The target is a ParB-like nuclease domain-containing protein from Actinomycetes.

Target sequence: MTKDSDKGHDGNPVLWHGEPEEHDYPAAGRYLSLLTDDARAAAIVESLRLAPVTHHVAKDILRASGLPLLTRDNPHVASDLAKIADGRPLSPVLLVRGDLDAGVAAQIADGYHRVCASYLTDENTDIPVKLVAPIGPGPSRSLEP

Starting minibinder: QLSPRYRELARKILRYLEREEARHAAAAARGGDDDDDADRDRDSFHDNQAIAQHHLEQLRRLE

In silico complex, binder last:
Amino acid sequence: MTKDSDKGHDGNPVLWHGEPEEHDYPAAGRYLSLLTDDARAAAIVESLRLAPVTHHVAKDILRASGLPLLTRDNPHVASDLAKIADGRPLSPVLLVRGDLDAGVAAQIADGYHRVCASYLTDENTDIPVKLVAPIGPGPSRSLEP
Amino acid sequence: QLSPRYRELARKILRYLEREEARHAAAAARGGDDDDDADRDRDSFHDNQAIAQHHLEQLRRLE
Repeated sequence: MTKDSDKGHDGNPVLWHGEPEEHDYPAAGRYLSLLTDDARAAAIVESLRLAPVTHHVAKDILRASGLPLLTRDNPHVASDLAKIADGRPLSPVLLVRGDLDAGVAAQIADGYHRVCASYLTDENTDIPVKLVAPIGPGPSRSLEP
Repeated sequence: QLSPRYRELARKILRYLEREEARHAAAAARGGDDDDDADRDRDSFHDNQAIAQHHLEQLRRLE
């Protein structure tokens, strides 16, 4: 503990960095290239770099993503839980909006284990995120073969 | 029978897992255990690996 301040400024049980680390953006881009082409993935990453930090609670992020809650048996969740217990800050999470009409879940482009660890600490943990809309499907939805 | 789109996605996931494993190994060789950058790369690698494997498993269930 560096000072007698609360865990985070808002009573948050998890301490957070104010911004993602620069390293997080290339990792998100490599993951997003799995879901879309490289040009769109790069555009989404640039949108993430420019987006403001907002907040969403852990339970809502998991529910929107459709991903399972990983528990303490997962060594990487356990590692993030240890960081939380030690007062070491976690990096904000990178998210891409889903599409309810297309049945596409929100994407956790970076931070899945951190979301799980936050949830296990308190399902209502307020998580700093950068959240952007996906770049549209592109002109391939037109009459082109 | 899988559509060509599902087969292409499965191939993309497998290539992604291979590339990320190689990149992670190279980063670990450079950074060592005490390096904060290596530690964060390890976290991102495992996060994304878990999600990619989940997607692959879901595709296999569609068979």

Every structure and binding outcome described here was computed, and none was measured.

The first trial made the edits Ile13Phe/His46Tyr/Ile51Thr/His55Thr, and predicted binding was reduced. The edit in the binder's first helix added aromatic bulk, while those in its second helix exchanged one ring for another and put small, polar threonines in place of larger side chains. Neither the starting design nor this variant could be placed reliably on the target, so there were no contacts to explain the decline. The starting design remained the running best.

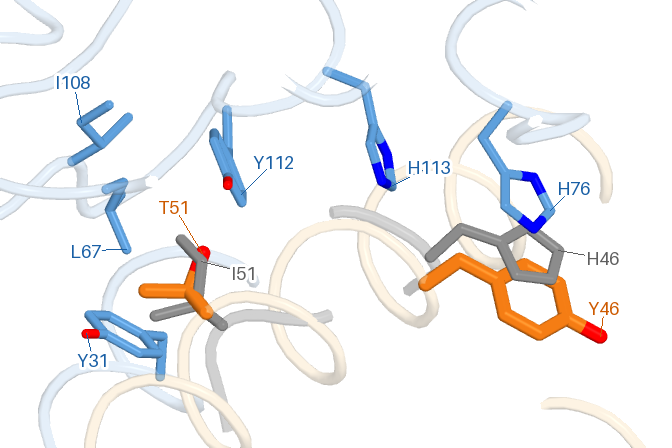
Ile51Thr and His46Tyr with target residues including Tyr31, Leu67, His76 and Tyr112, with old side chains in gray, new ones in orange and the target's residues in blue. The close-ups each come from a single predicted structure, whose polar contacts are dashed; only those that persist from model to model count as bonds in the text.

The second trial took His46Tyr alone and left predicted binding essentially unchanged. Tyrosine offers a larger, more hydrophobic ring than histidine, but the binder still had no well-defined place on the target. The edit was not kept.

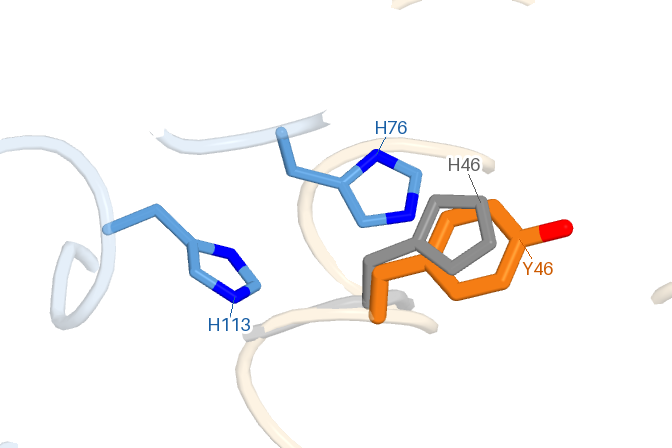
His46Tyr with the target's His76 and His113.

Leu9Tyr, in the third trial, was predicted to diminish binding. It replaced an aliphatic side chain on the first helix with an aromatic one bearing a hydroxyl. The binder's placement was uncertain both before and after, leaving the cause unclear, and the starting design stayed in place.

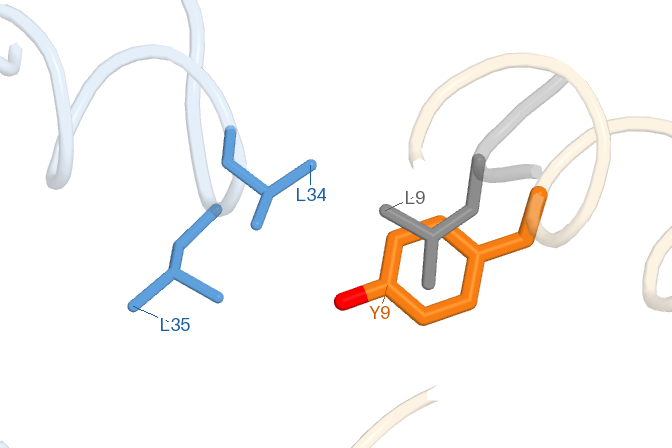
Leu9Tyr with the target's Leu34 and Leu35.

The fourth trial paired two edits on the second helix, Asp39Glu/Asn48His, and predicted binding was greatly improved. The binder now settled into a definite position. Its new His48 lay against the target's Ala27 and Tyr31 and formed a hydrogen bond to the backbone of the target's Ala109. Histidine suits such a spot because its flat ring can rest on nonpolar groups while a ring nitrogen engages a polar partner. The binder's Glu39 only grazed the target's Lys83 and Arg88. These contacts suggest that His48 mattered more, although neither edit was tested alone. Both were carried forward in the new running best.

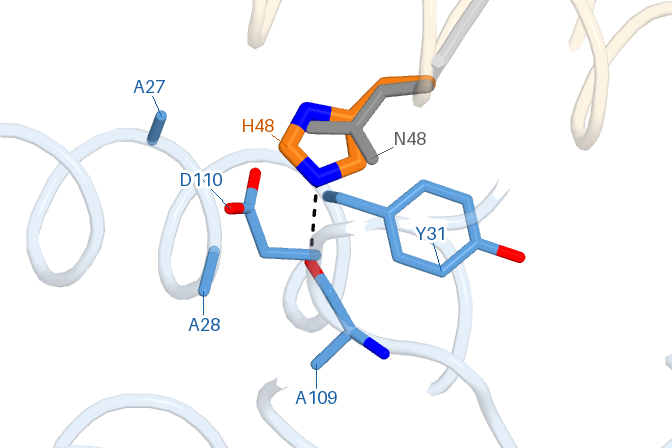
Asn48His with the target's Ala27, Ala28, Tyr31, Ala109 and Asp110.

In the fifth trial, Asp47His was predicted to diminish binding sharply. Asp47, on the binder's second helix, had nestled against the target's Gly111, Tyr112 and His113. It made hydrogen bonds to the backbone of Gly111 and His113 and to the His113 side chain, along with a salt bridge to the target's Arg114, despite lying near the similarly charged Asp110. With histidine there, the binder lost its defined position. A bulkier ring with no negative charge probably could neither fit this niche nor replace those bonds, and the edit was dropped.

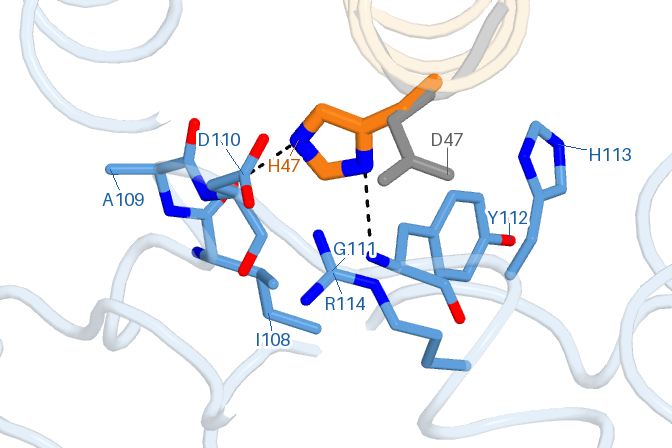
Asp47His with the target's stretch from Ile108 to Arg114.

Predicted binding was about the same after Arg40Gly, the sixth trial. The binder's Arg40, on the second helix, had formed a salt bridge with the target's Glu21, whereas glycine made only glancing contact with the target's His23. The bridge apparently contributed little on balance, as is common for charge pairs exposed to water. The running best kept its arginine.

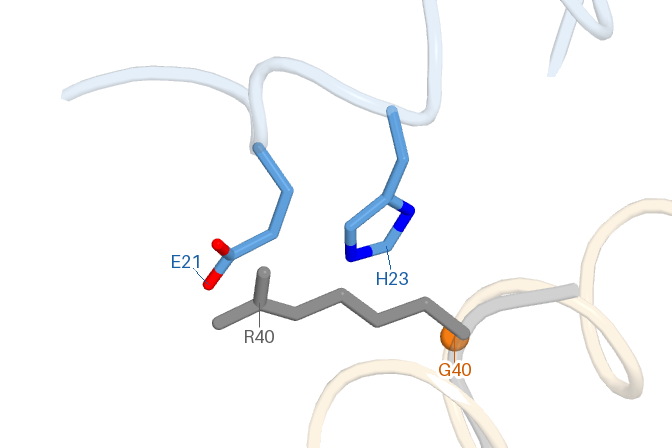
Arg40Gly with the target's Glu21 and His23.

The seventh trial was Asp47Gly, and predicted binding was reduced. Glycine gave up the aspartate's hydrogen bonds and salt bridge, and only brushed the target's Tyr112 and His113. The binder did stay in a defined position, and its Tyr16 and Glu20 gained packing against the target's Arg30. Removing this side chain thus seemed less disruptive than enlarging it, but the new contacts evidently did not make up for the loss. Asp47 was retained.

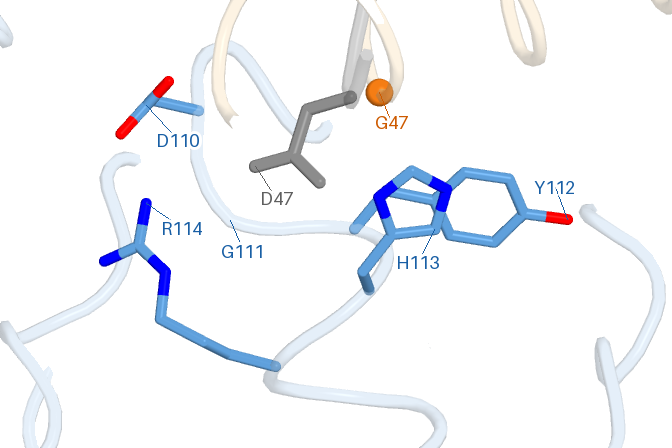
Asp47Gly with the target's Asp110, Gly111, Tyr112, His113 and Arg114.

Leu9Ala/Glu20Pro/Leu62Ile made up the eighth trial, which was predicted to diminish binding severely. On the binder's first helix, Leu9 had rested against the target's Leu143 and Glu20 had formed a salt bridge with the target's Arg30. Leu62, at the end of the second helix, had no consistent partner. The variant could no longer be placed reliably. Alanine offers less hydrophobic surface than leucine, and proline both removes the charge and tends to break a helix, so either could have contributed. None of the edits was kept.

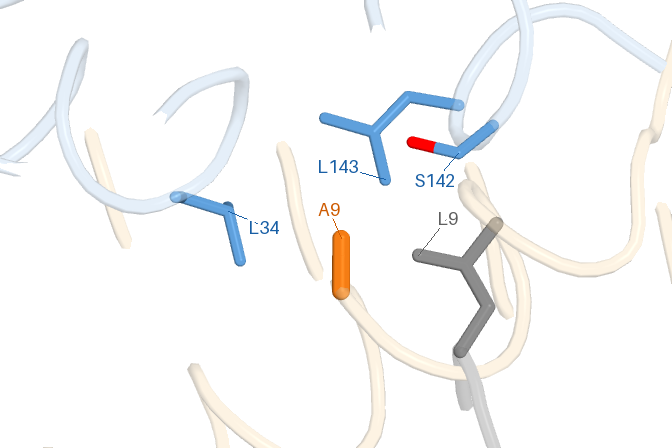
Leu9Ala, with the variant laid onto the earlier design's pose, shown with the target's Leu34, Ser142 and Leu143.

The ninth trial combined Ile13Ala/Arg40Leu/Asp47Asn/Ile51Met, and predicted binding was greatly reduced. All four positions had touched the target. The binder's Ile13 had leaned on Leu34, its Arg40 had paired with Glu21, its Asp47 had held the polar network around His113 and Arg114, and its Ile51 had fitted against Tyr31, Leu67 and Tyr112. Afterward, no dependable binding position remained. Since Arg40 had already proved expendable, the altered hydrophobic contacts and the lost charge at position 47 were likelier causes, though they could not be separated. The running best stood.

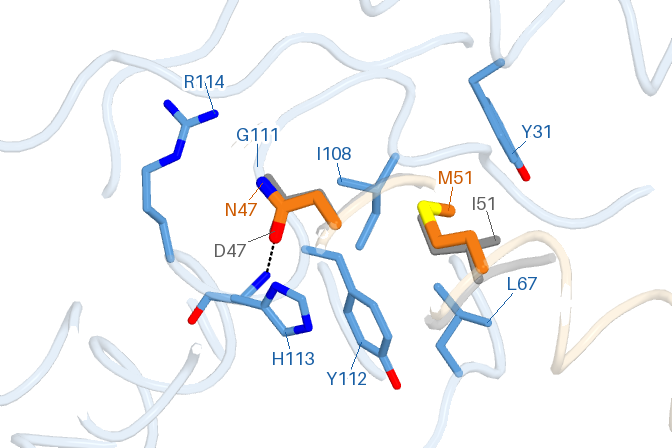
Asp47Asn and Ile51Met with target residues including Tyr31, Leu67, Tyr112, His113 and Arg114.

With Leu9Phe in the tenth trial, predicted binding was improved. The binder's leucine had touched Leu143 near the target's C-terminus, while the phenylalanine lay across the target's Leu34 and Leu35. A broad nonpolar ring is a good match for neighboring leucines, and it may have seated the first helix more firmly against that target helix. Tyrosine had not helped here, but it carries a polar hydroxyl and was tried in a design with no settled position. Phe9 joined the running best.

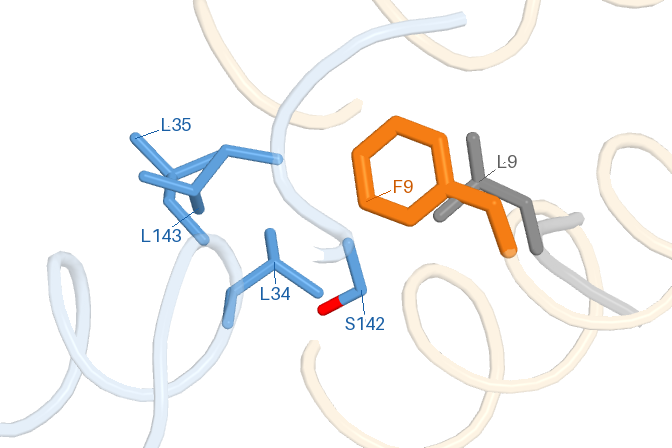
Leu9Phe with the target's Leu34, Leu35, Ser142 and Leu143.

The eleventh trial, Asp35Glu/Asp41Val/His46Tyr/Asp47Gly, was predicted to boost binding. All four edits fell on the binder's second helix. Position 35 stayed clear of the target, but Val41 gained a contact with the target's His23 that the aspartate had lacked. Tyr46 still lay against the target's His76, though without the hydrogen bond that histidine had made. Gly47 again gave up the aspartate's network and only skimmed the target's Tyr112 and His113.

This time, however, the binder's Asp43 formed a salt bridge with the target's Arg114. The binder's Glu39 also paired with the target's Arg88, and its Lys12 gained a hydrogen bond to the backbone of the target's Ser33. With Asp43 taking over the Arg114 pairing, Asp47 may have become dispensable, which would explain why an edit that hurt alone was tolerated here. No single edit could be credited, and all four were carried forward.

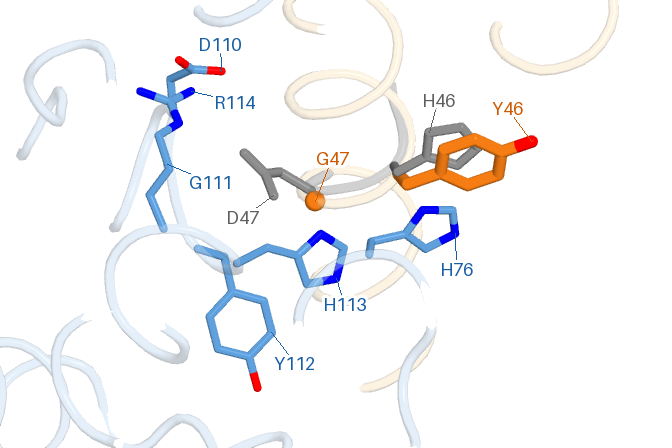
Asp47Gly and His46Tyr with target residues including His76, Tyr112, His113 and Arg114.

Predicted binding was sharply reduced by Lys12Ile/Ile13Trp in the twelfth trial. On the binder's first helix, Lys12 had hydrogen-bonded to the backbone of the target's Ser33 and Leu34, and both it and Ile13 had pressed against Leu34. The variant had no reliable placement. Isoleucine has no side-chain donor for those bonds, and tryptophan may have been too large for the space beside Leu34. Either could account for the result, and both edits were discarded.

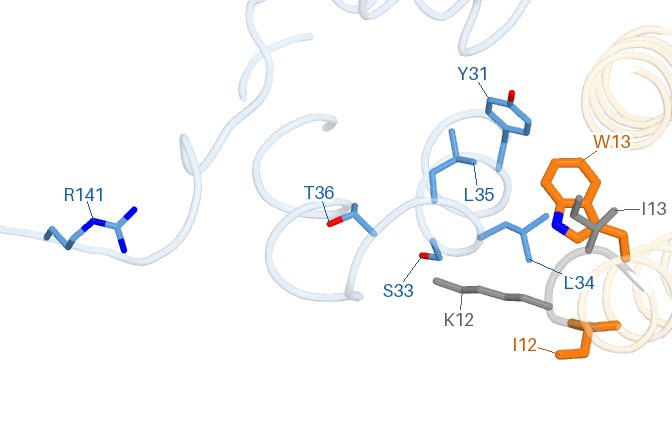
Lys12Ile and Ile13Trp with target residues including Tyr31, Ser33, Leu34 and Leu35.

The thirteenth trial introduced Ala52Val, which was predicted to diminish binding. Ala52, on the binder's second helix, had only just reached the target's Leu34, while valine pressed against both Tyr31 and Leu34. More contact did not make a better design. The branched side chain may have crowded a close fit, and valine is also less suited to a helix than alanine. Ala52 stayed.

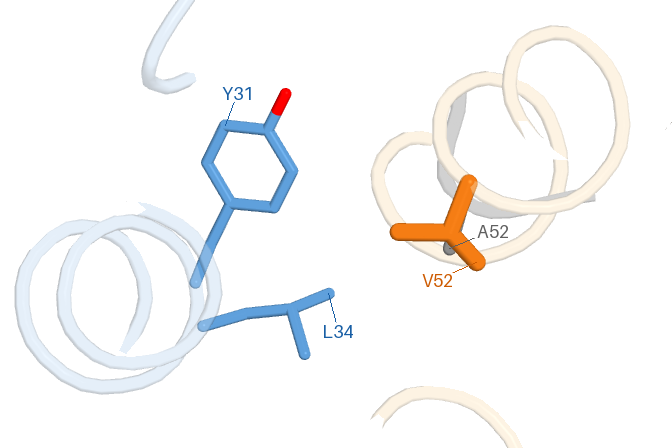
Ala52Val with the target's Tyr31 and Leu34.

Arg40Gly returned in the fourteenth trial, and predicted binding was improved. The binder's arginine had lain against the target's Glu21 and formed a salt bridge with it, while glycine once more made only faint contact with the target's His23. The contacts do not explain the gain. The same edit had been neutral before the changes around it, including the adjacent Val41, so its effect appeared to depend on the rest of the binder. Gly40 was carried forward.

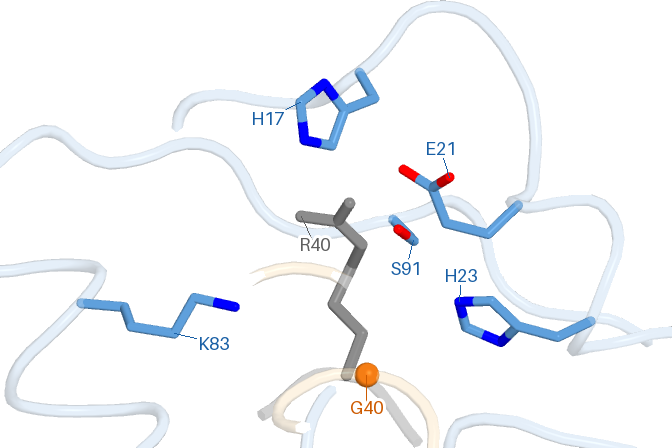
Arg40Gly with target residues including Glu21, His23 and Lys83.

In the fifteenth trial, Glu8Arg/Ala10Lys/Ala28Met was predicted to boost binding. These positions lie on the binder's first helix, and none had a lasting contact with the target before or after. The edits made the binder more positively charged and may have acted through its own fold or through longer-range electrostatics, but the interface offered no direct explanation. All three entered the running best.

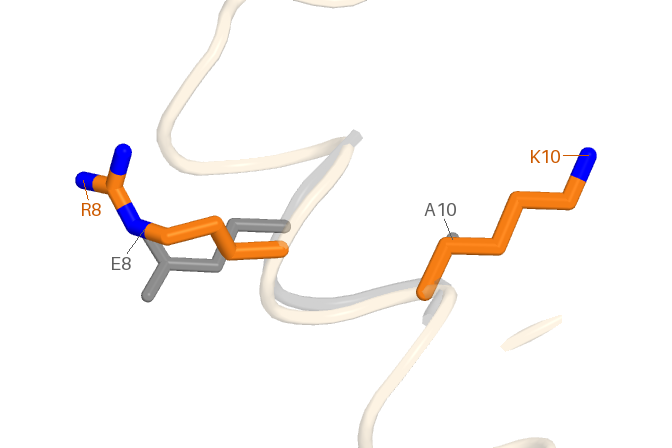
Glu8Arg and Ala10Lys, with no target residue close enough to be drawn.

The sixteenth trial, Ala27Arg/Glu57Asp, left predicted binding about unchanged. The binder's position 27, on the first helix, and position 57, on the second, made no sustained contact with the target in either form, which fits the lack of effect. The edits were not kept.

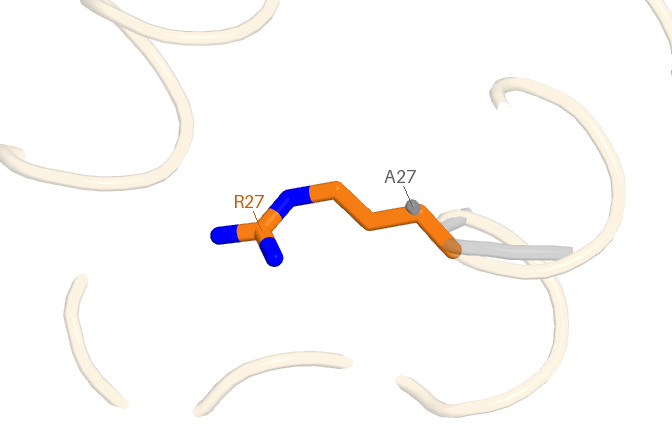
Ala27Arg, with no target residue close enough to be drawn.

The best design overall came from the fifteenth trial. It carried Glu8Arg/Leu9Phe/Ala10Lys/Ala28Met/Asp35Glu/Asp39Glu/Arg40Gly/Asp41Val/His46Tyr/Asp47Gly/Asn48His, had a confidently modelled interface, and was greatly improved in predicted binding over the start.

Final design: QLSPRYRRFKRKILRYLEREEARHAAAMARGGDDEDDAEGVRDSFYGHQAIAQHHLEQLRRLE

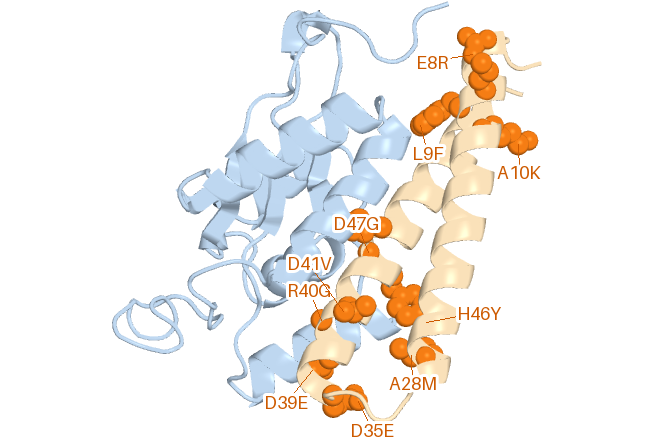
The whole final complex, with the target in pale blue, the binder in pale orange and the side chains that differ from the start as orange spheres.

For this target, the predictions favor a binder that covers the hydrophobic surface around the target's Tyr31, Leu34 and Leu35 with well-sized side chains. On the binder's first helix, that means a nonpolar ring at position 9, a medium aliphatic residue such as Ile13, and Tyr16 lying along the target's Arg30, Tyr31 and Leu34. Beside them, the binder's Lys12 donates hydrogen bonds to the target's backbone, and its acidic Glu20 pairs with Arg30.

On the second helix, the predictions favor histidine at position 48, where it can both rest on the target's Ala27 and Tyr31 and bond to the Ala109 backbone. The binder's Ala50, Ile51 and His54 cover the patch formed by the target's Leu67, Pro68 and Tyr112, and its His55 hydrogen-bonds to Tyr31. The binder's Val41 and Tyr46 supply packing surface for the target's His23 and His76, while its Ser44 bonds to the target's Asp24 and Asp110. The target's Arg88 and Arg114 take acidic partners, supplied by Glu39 and by either Asp43 or Asp47. The binder's position 40 needs no side chain.

The predictions argue against extra bulk at binder positions 47 and 52, and against removing Asp47 unless another acid can reach the target's Arg114. Less certainly, because these edits came in groups, they also discourage replacing Lys12, making position 13 much larger or smaller, altering Ile51, or putting proline into the first helix.